A lone tryptophan near the N-terminus marks this site on the target, a DUF3592 domain-containing protein, and the binder is a 72-residue minibinder. The structures here are modeled, so read every binding effect as a prediction, not a measurement.

Target: MAGIFLVDSIRLWLHRRNRQKKLQLAQSWPVIAAEVNHWAVVQADEEANAFGVPFQIEAGFHFRLNGEYYGGYFRSVALAGGEAERLAKGTPIVNVRYNPANPDAVAVLAEDNTSSLPFKVFSS

Starting binder: QRRYRGTAKYDPDDNRLKIRFRNPAGTRFTIDQHVRFDPADLPDEFTLEVFGPDPATEEPRTFTVDVRRTDQ

In silico complex, binder last:
Amino acid sequence: MAGIFLVDSIRLWLHRRNRQKKLQLAQSWPVIAAEVNHWAVVQADEEANAFGVPFQIEAGFHFRLNGEYYGGYFRSVALAGGEAERLAKGTPIVNVRYNPANPDAVAVLAEDNTSSLPFKVFSS
Amino acid sequence: QRRYRGTAKYDPDDNRLKIRFRNPAGTRFTIDQHVRFDPADLPDEFTLEVFGPDPATEEPRTFTVDVRRTDQ
Repeated sequence: MAGIFLVDSIRLWLHRRNRQKKLQLAQSWPVIAAEVNHWAVVQADEEANAFGVPFQIEAGFHFRLNGEYYGGYFRSVALAGGEAERLAKGTPIVNVRYNPANPDAVAVLAEDNTSSLPFKVFSS
Repeated sequence: QRRYRGTAKYDPDDNRLKIRFRNPAGTRFTIDQHVRFDPADLPDEFTLEVFGPDPATEEPRTFTVDVRRTDQ
């Protein structure tokens, strides 16, 4: 059965993020296991693209914390297209760091996911 | 038809959209997805395909979300 969402207020605002600063702050954040819920093979971002390897796996996840549901996404390191398609399968668990004061702030680090995923994470 | 009230935030540097809302029981949900909007012309209405906990049943599934700005 399809649900219809009506959002009373959409506050759309622009901001710039500092990835390195967030990853430094996230070093102290707790880790939770999240379910990966879907996969896509996408063109690699400029920061991830090296040596003409043009694709990333992009994956969405969710977790539950104190009765509330949170979501996010992450990407792999750059991969060749055939490798990305081969690895973007299953429903693995991803380890996610979250800010306990604001769990909408999340980070997915490569060092937290060396054995949990069939590919290496681009930390973000 | 089920309607949920909430807020949305878009980060154009990451093409990242977060929608936060509560179901009638008061449970808070967050949708966090990669979308590409034009930052100079953000939409007042759009549709998403989401996989995650259904706000009514809390069971994970794929569902379609129609999002509409209602303030102003």

Substitutions are always in the binder, and each mutant is compared with the template, meaning the best design so far.

The first mutant combines Gly6 to Asn, Gln33 to Met and Pro53 to Ile, on strands 1, 3 and 4. The starting binder has no reliable pose, so their original contacts are unknown. Predicted binding is worse. The mutant doesn't settle either, leaving no structural explanation.

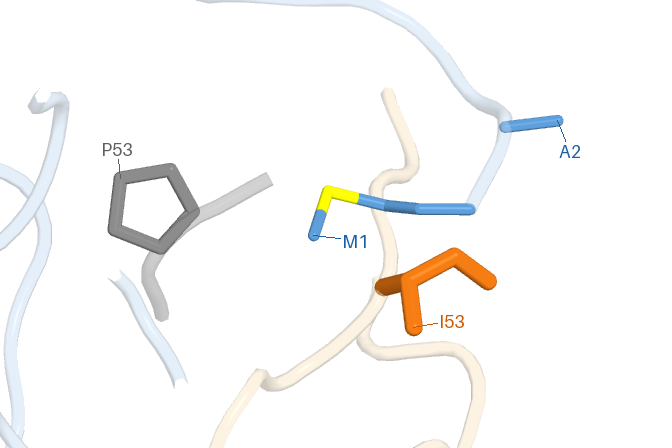
Pro53 to Ile near target Met1 and Ala2, with the old binder laid onto the new pose (old side chain gray, new orange, target blue). Each close-up shows one of several predicted models, with close polar atoms joined by dashes; the text goes by what most predictions agree on, which may be fewer bonds.

Phe46 to Asn changes strand 4, again without known contacts. The binder is expected to lose affinity. Its placement stays uncertain, though trading an aromatic ring for a small amide could weaken the fold.

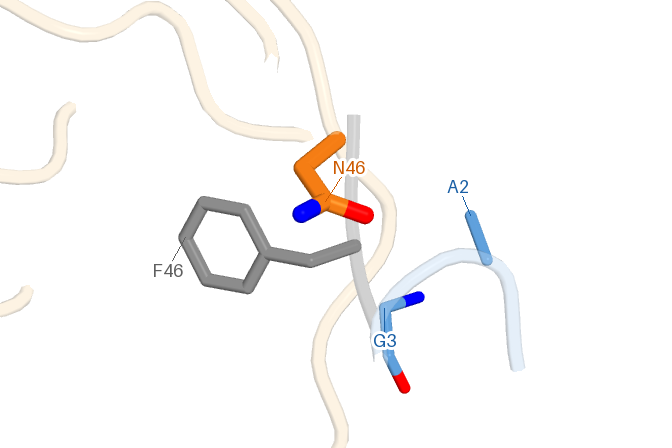
Phe46 to Asn near target Ala2 and Gly3, with the old binder laid onto the new pose.

Arg16 to Thr and Asp32 to Ala remove charges from strands 2 and 3 of the still unplaced binder. The pair is predicted to enhance affinity and becomes the template. A credible pose emerges, with Ala32 against target Gly72 and Thr16 grazing target Tyr73. Small, neutral side chains may let the binder approach more closely, but neither substitution is tested alone.

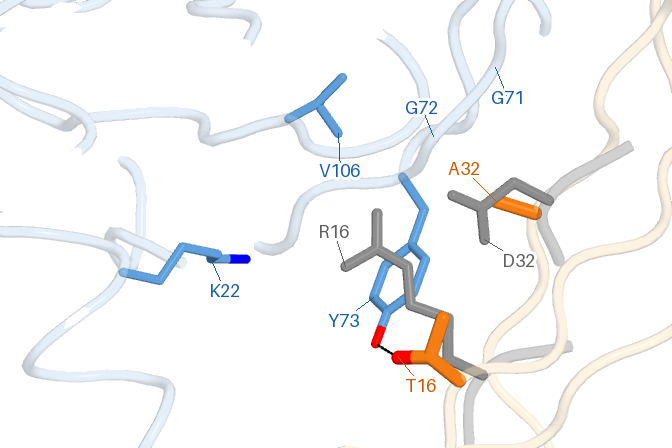
Asp32 to Ala and Arg16 to Thr, with target Lys22, Gly71, Gly72, Tyr73 and Val106.

Pro53 to Thr replaces a ring lying against target His62 and Tyr69. This makes the modeled binding worse, and the pose becomes uncertain. Proline's rigid, nonpolar ring probably suits those aromatics better than threonine does.

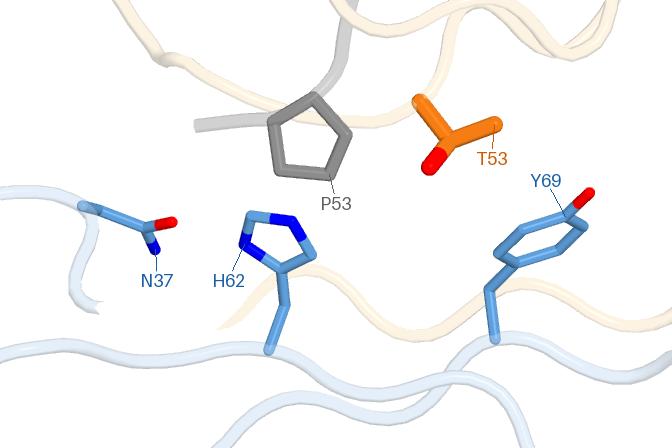
Pro53 to Thr, with target Asn37, His62 and Tyr69.

Next come Thr27 to Val, His34 to Tyr and Phe51 to Tyr. On strand 3, Thr27 touches target Tyr69 and His34 hydrogen-bonds to target Tyr73 and Arg75, while Phe51 on strand 4 meets target Asn37 and His38. The set appears to impair predicted binding, and no dependable pose remains. Disturbing the His34 bonds is one possible cause among several.

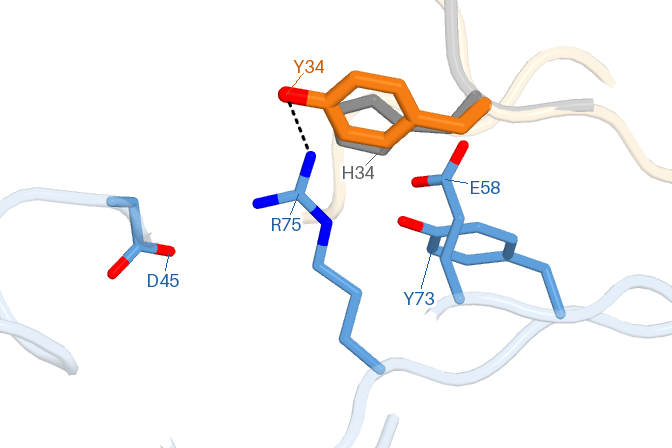
His34 to Tyr, with target Asp45, Glu58, Tyr73 and Arg75.

Arg5 to His on strand 1 and Pro55 to Leu in a loop change residues with no consistent target contact. The modeled binder holds on less tightly and loses its defined placement. The contacts don't explain why.

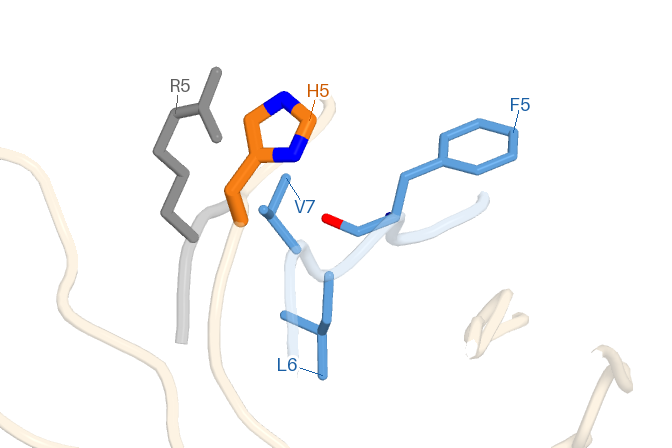
Arg5 to His near target Phe5, Leu6 and Val7, with the mutant laid onto the earlier pose.

Asp13 to Gln alters a loop residue resting on target Arg16. Computed binding is judged worse, with no trustworthy pose. The target has arginines at both 16 and 17, so the negative charge likely matters.

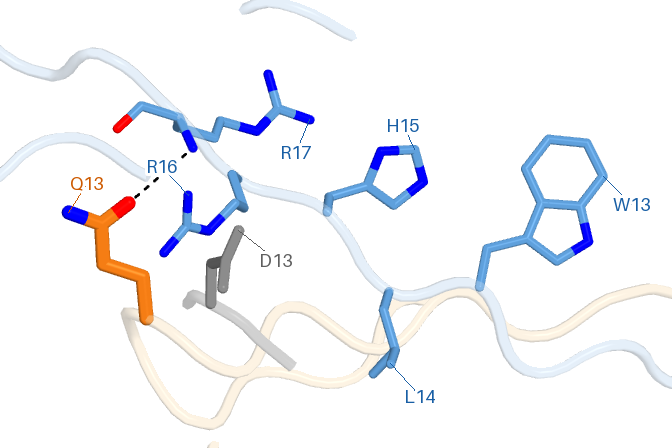
Asp13 to Gln, with target Trp13, Leu14, His15, Arg16 and Arg17.

Asp71 to Leu changes a residue in the C-terminal tail that touches target Ser9. The prediction is a loss of affinity, and the pose is unresolved. Leucine may be a poor fit beside that polar side chain.

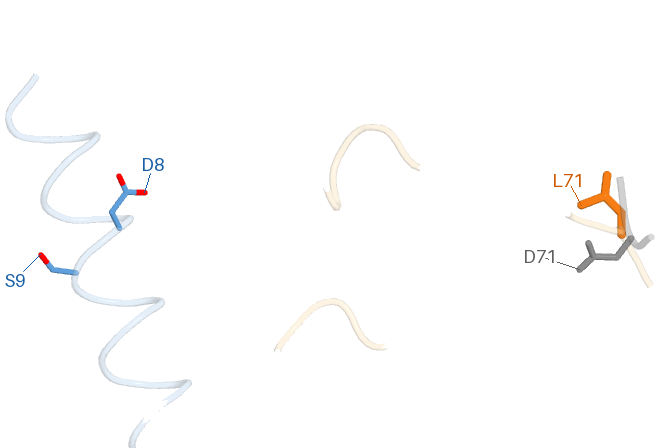
Asp71 to Leu, with target Asp8 and Ser9.

Ala8 to Ser comes with Thr27 to Leu. Ala8, on strand 1, brushes target Ser9, Ile10 and Arg11, and Thr27 touches target Tyr69. The pair is predicted to lower affinity, leaving the placement unclear. Both mutants with a hydrophobic residue at 27 fare poorly, but each carries other substitutions.

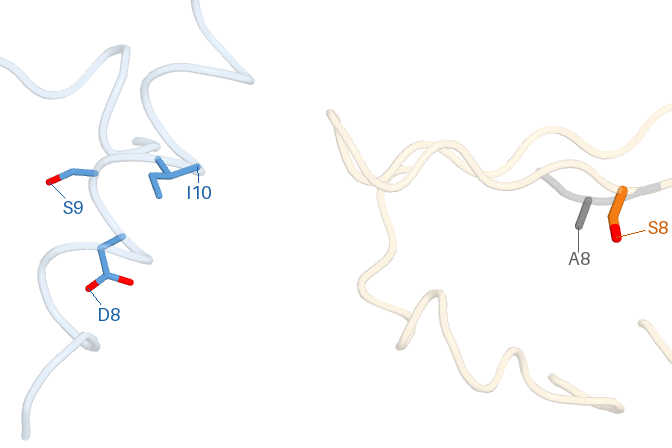
Ala8 to Ser, with target Asp8, Ser9 and Ile10.

Thr7 to Arg, Asn15 to Met and Arg68 to Met span strands 1, 2 and 5. Thr7 grazes target Val7, Arg68 grazes target Leu6 through Asp8, and Asn15 has no regular partner. The model has this binder binding worse, without a settled pose. Such faint contacts offer little explanation.

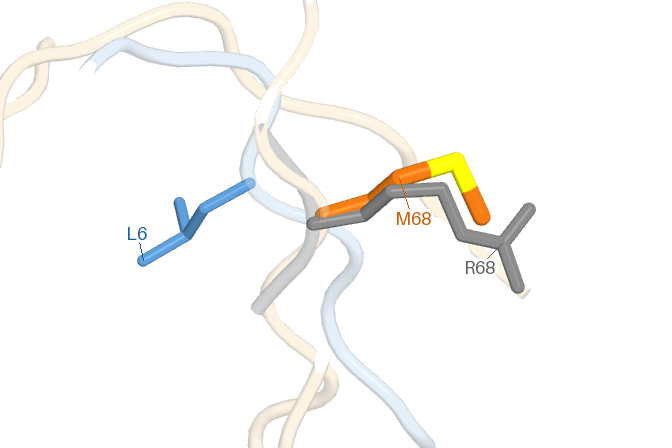
Arg68 to Met, with target Leu6.

Phe51 to His changes the ring against target Asn37 and His38, at a position whose backbone also hydrogen-bonds to that asparagine. It appears to improve predicted binding greatly and joins the template. His51 keeps the same contacts, and the differences lie elsewhere. Binder Lys18 bonds to the backbone of target Gly71, binder Gln33 bonds to target Tyr73, and binder Arg20 leaves target Asp104 for a salt bridge with target Glu68. A smaller, polar ring may seat better against its polar neighbors.

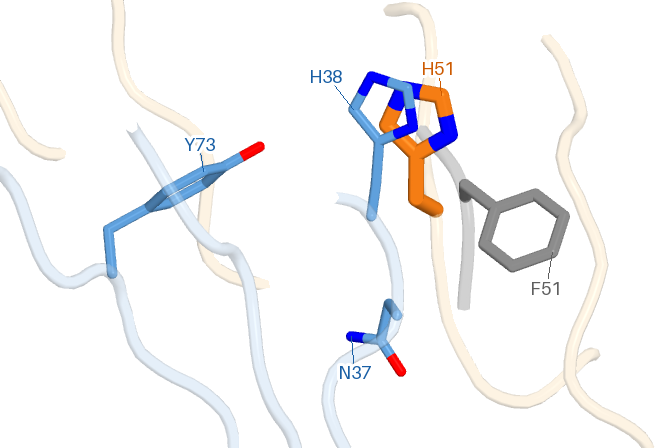
Phe51 to His, with target Asn37, His38 and Tyr73.

Gln33 to Ile removes the amide now bonded to target Tyr73. The binder is expected to bind far less tightly, and its pose is no longer reliable. Isoleucine cannot make that side-chain bond, which probably helps steady this template.

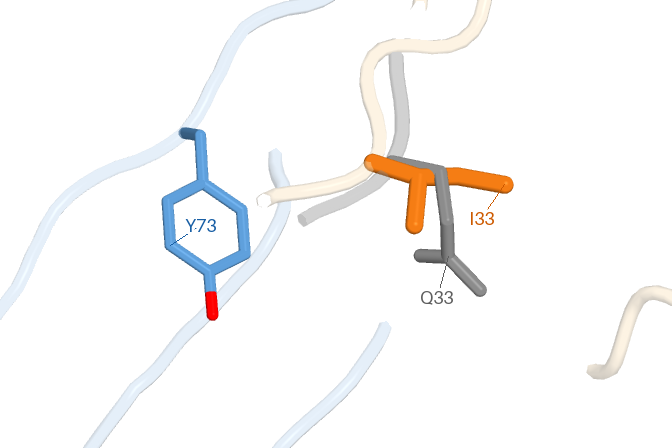
Gln33 to Ile, with target Tyr73.

Arg3 to Leu on strand 1 and Asp54 to Lys on strand 4 replace residues that only skim target Ile4 and Met1, respectively. Predicted binding is far worse, with no clear pose. The contacts don't account for so large a drop, although both substitutions change charge.

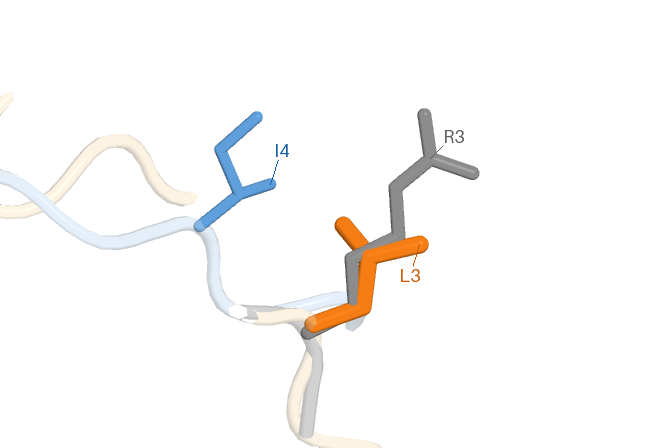
Arg3 to Leu, with target Ile4.

Tyr4 to Trp, Lys9 to Met and Leu17 to Phe arrive together. Tyr4, on strand 1, pairs its backbone with target Ile4 and Leu6 and leans on target Phe5. Lys9 lies on target Trp13, and Leu17 grazes target Ile10. The binder shows a computed loss of affinity. The pose shifts: Trp4 only brushes target Ala2, Met9 only brushes target Arg11, and Phe17 has no lasting contact. The binder's Asp13 and Asp14 reach target Arg19, but its Arg20 and Thr30 let go of target Glu68 and Asp104. The bulkier rings may disrupt the strand pairing.

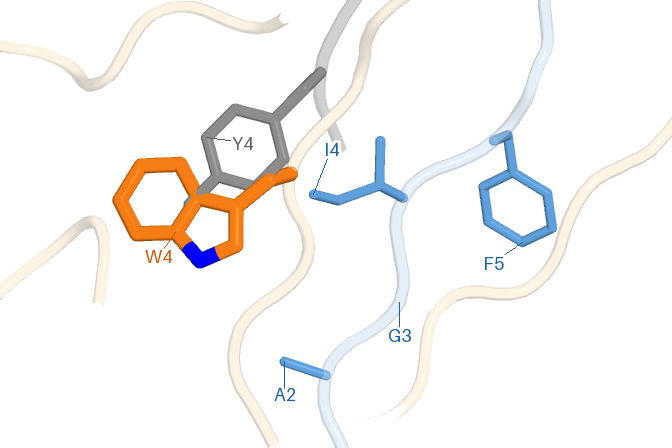
Tyr4 to Trp, with target Ala2, Gly3, Ile4 and Phe5.

Another mutant combines Tyr4 to Ile, Asp11 to Tyr and Thr27 to Lys. Tyr4 has the contacts just described, Asp11 on strand 1 skims target Trp13 and His15, and Thr27 touches target Tyr69. The set is predicted to enhance affinity, and all three enter the template. Ile4 keeps target Phe5, but its backbone now pairs with target Leu6 and Asp8. Tyr11 lies on target His15 and Arg17, and binder Asp14 gains a salt bridge to that arginine and a backbone bond to target Tyr73. The new pairing and packing may outweigh the costs, since Lys27 sits near the like charge of target Arg64 and the three bonds gained with His51 disappear. No single substitution can take the credit.

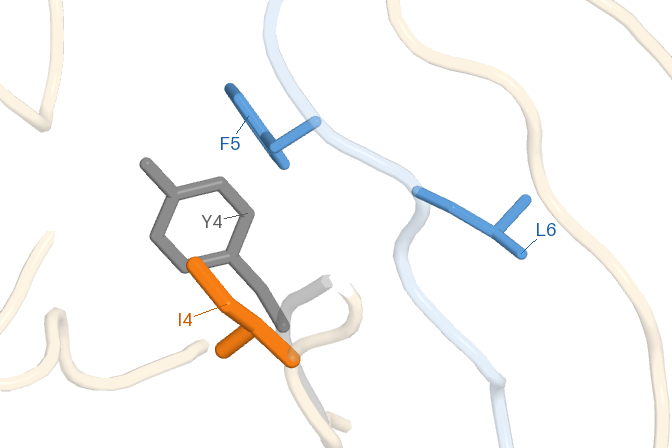
Tyr4 to Ile near target Phe5 and Leu6, with the old binder laid onto the new pose.

Arg2 to Val changes a strand 1 residue whose backbone pairs with target Leu6. It makes the modeled binding far worse. Val2 keeps that bond and adds contact with target Phe5, so the local picture doesn't explain the drop. Farther away, binder Thr16 loses hydrogen bonds to target Arg17 and Tyr73, and binder Asp14 loses its bond to that tyrosine, suggesting a subtle reseating.

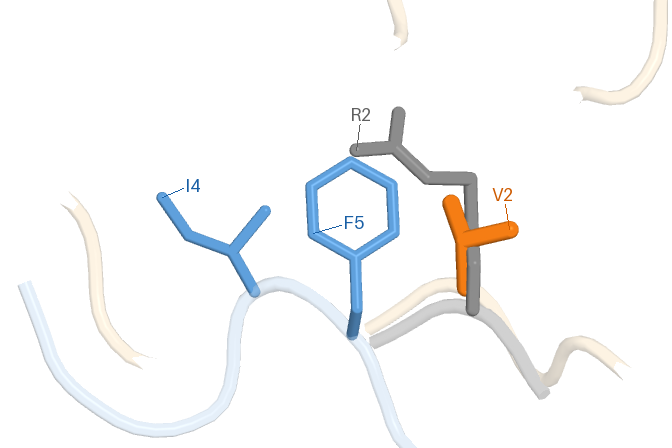
Arg2 to Val, with target Ile4 and Phe5.

Arg28 to Pro comes with Arg36 to Met and Asp66 to Gln. Arg28, on strand 3, contacts target Glu68 through Tyr70 and forms a salt bridge with target Asp104. Loop residue Arg36 bridges to target Asp45, and Asp66 on strand 5 pairs its backbone with target Val7. The set appears to impair predicted binding severely. Pro28 keeps a backbone bond to target Tyr69, and Gln66 adds contacts with target Phe5 and Leu6. However, both salt bridges vanish, as does the one from binder Arg20 to target Asp104, and these losses plausibly dominate.

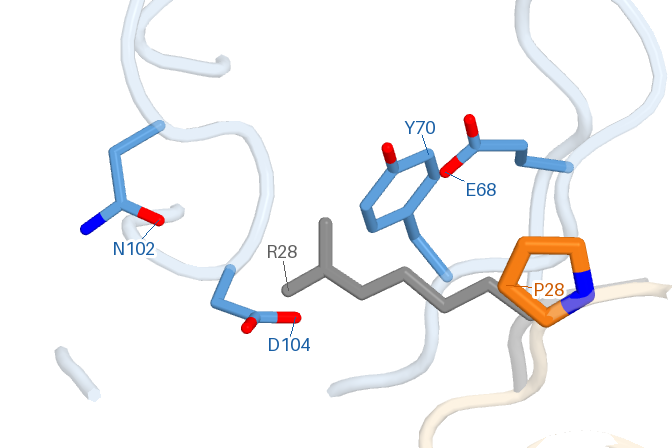
Arg28 to Pro, with target Glu68, Tyr70, Asn102 and Asp104.

The best design carries Tyr4 to Ile, Asp11 to Tyr, Arg16 to Thr, Thr27 to Lys, Asp32 to Ala and Phe51 to His. It has a confidently modeled interface and is predicted to bind far better than the starting binder.

Final binder: QRRIRGTAKYYPDDNTLKIRFRNPAGKRFTIAQHVRFDPADLPDEFTLEVHGPDPATEEPRTFTVDVRRTDQ

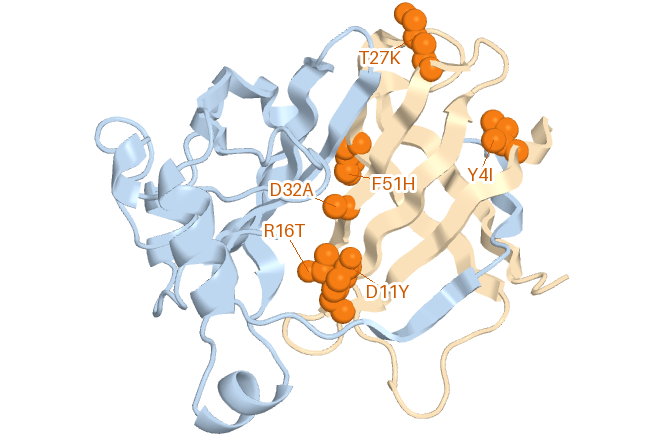
The final complex, with the target pale blue, the binder pale orange and side chains that differ from the start as orange spheres.

For this target, the predictions favor backbone pairing along two stretches: binder positions 2 to 10 with target Leu6 through His15, and binder 28 and 30 with target Tyr69 and Gly71. On the binder, they favor a moderate hydrophobe at 4 against target Phe5, an aromatic at 11, small neutral residues at 16 and 32, and histidine at 34, though those preferences rest on combined substitutions. Single substitutions support histidine at 51, proline at 53, arginine at 2, aspartate at 13 and 71, and, at least in an earlier template, glutamine at 33.

The modeled charges pair binder Asp13 and Asp14 with target Arg16 and Arg17, and binder arginines at 20, 22, 28 and 36 with target Asp104, Glu68 and Asp45. Avoid giving up those pairs, be wary of bulk at 4, and don't assume that a hydrophobic replacement or a lightly touching position is safe.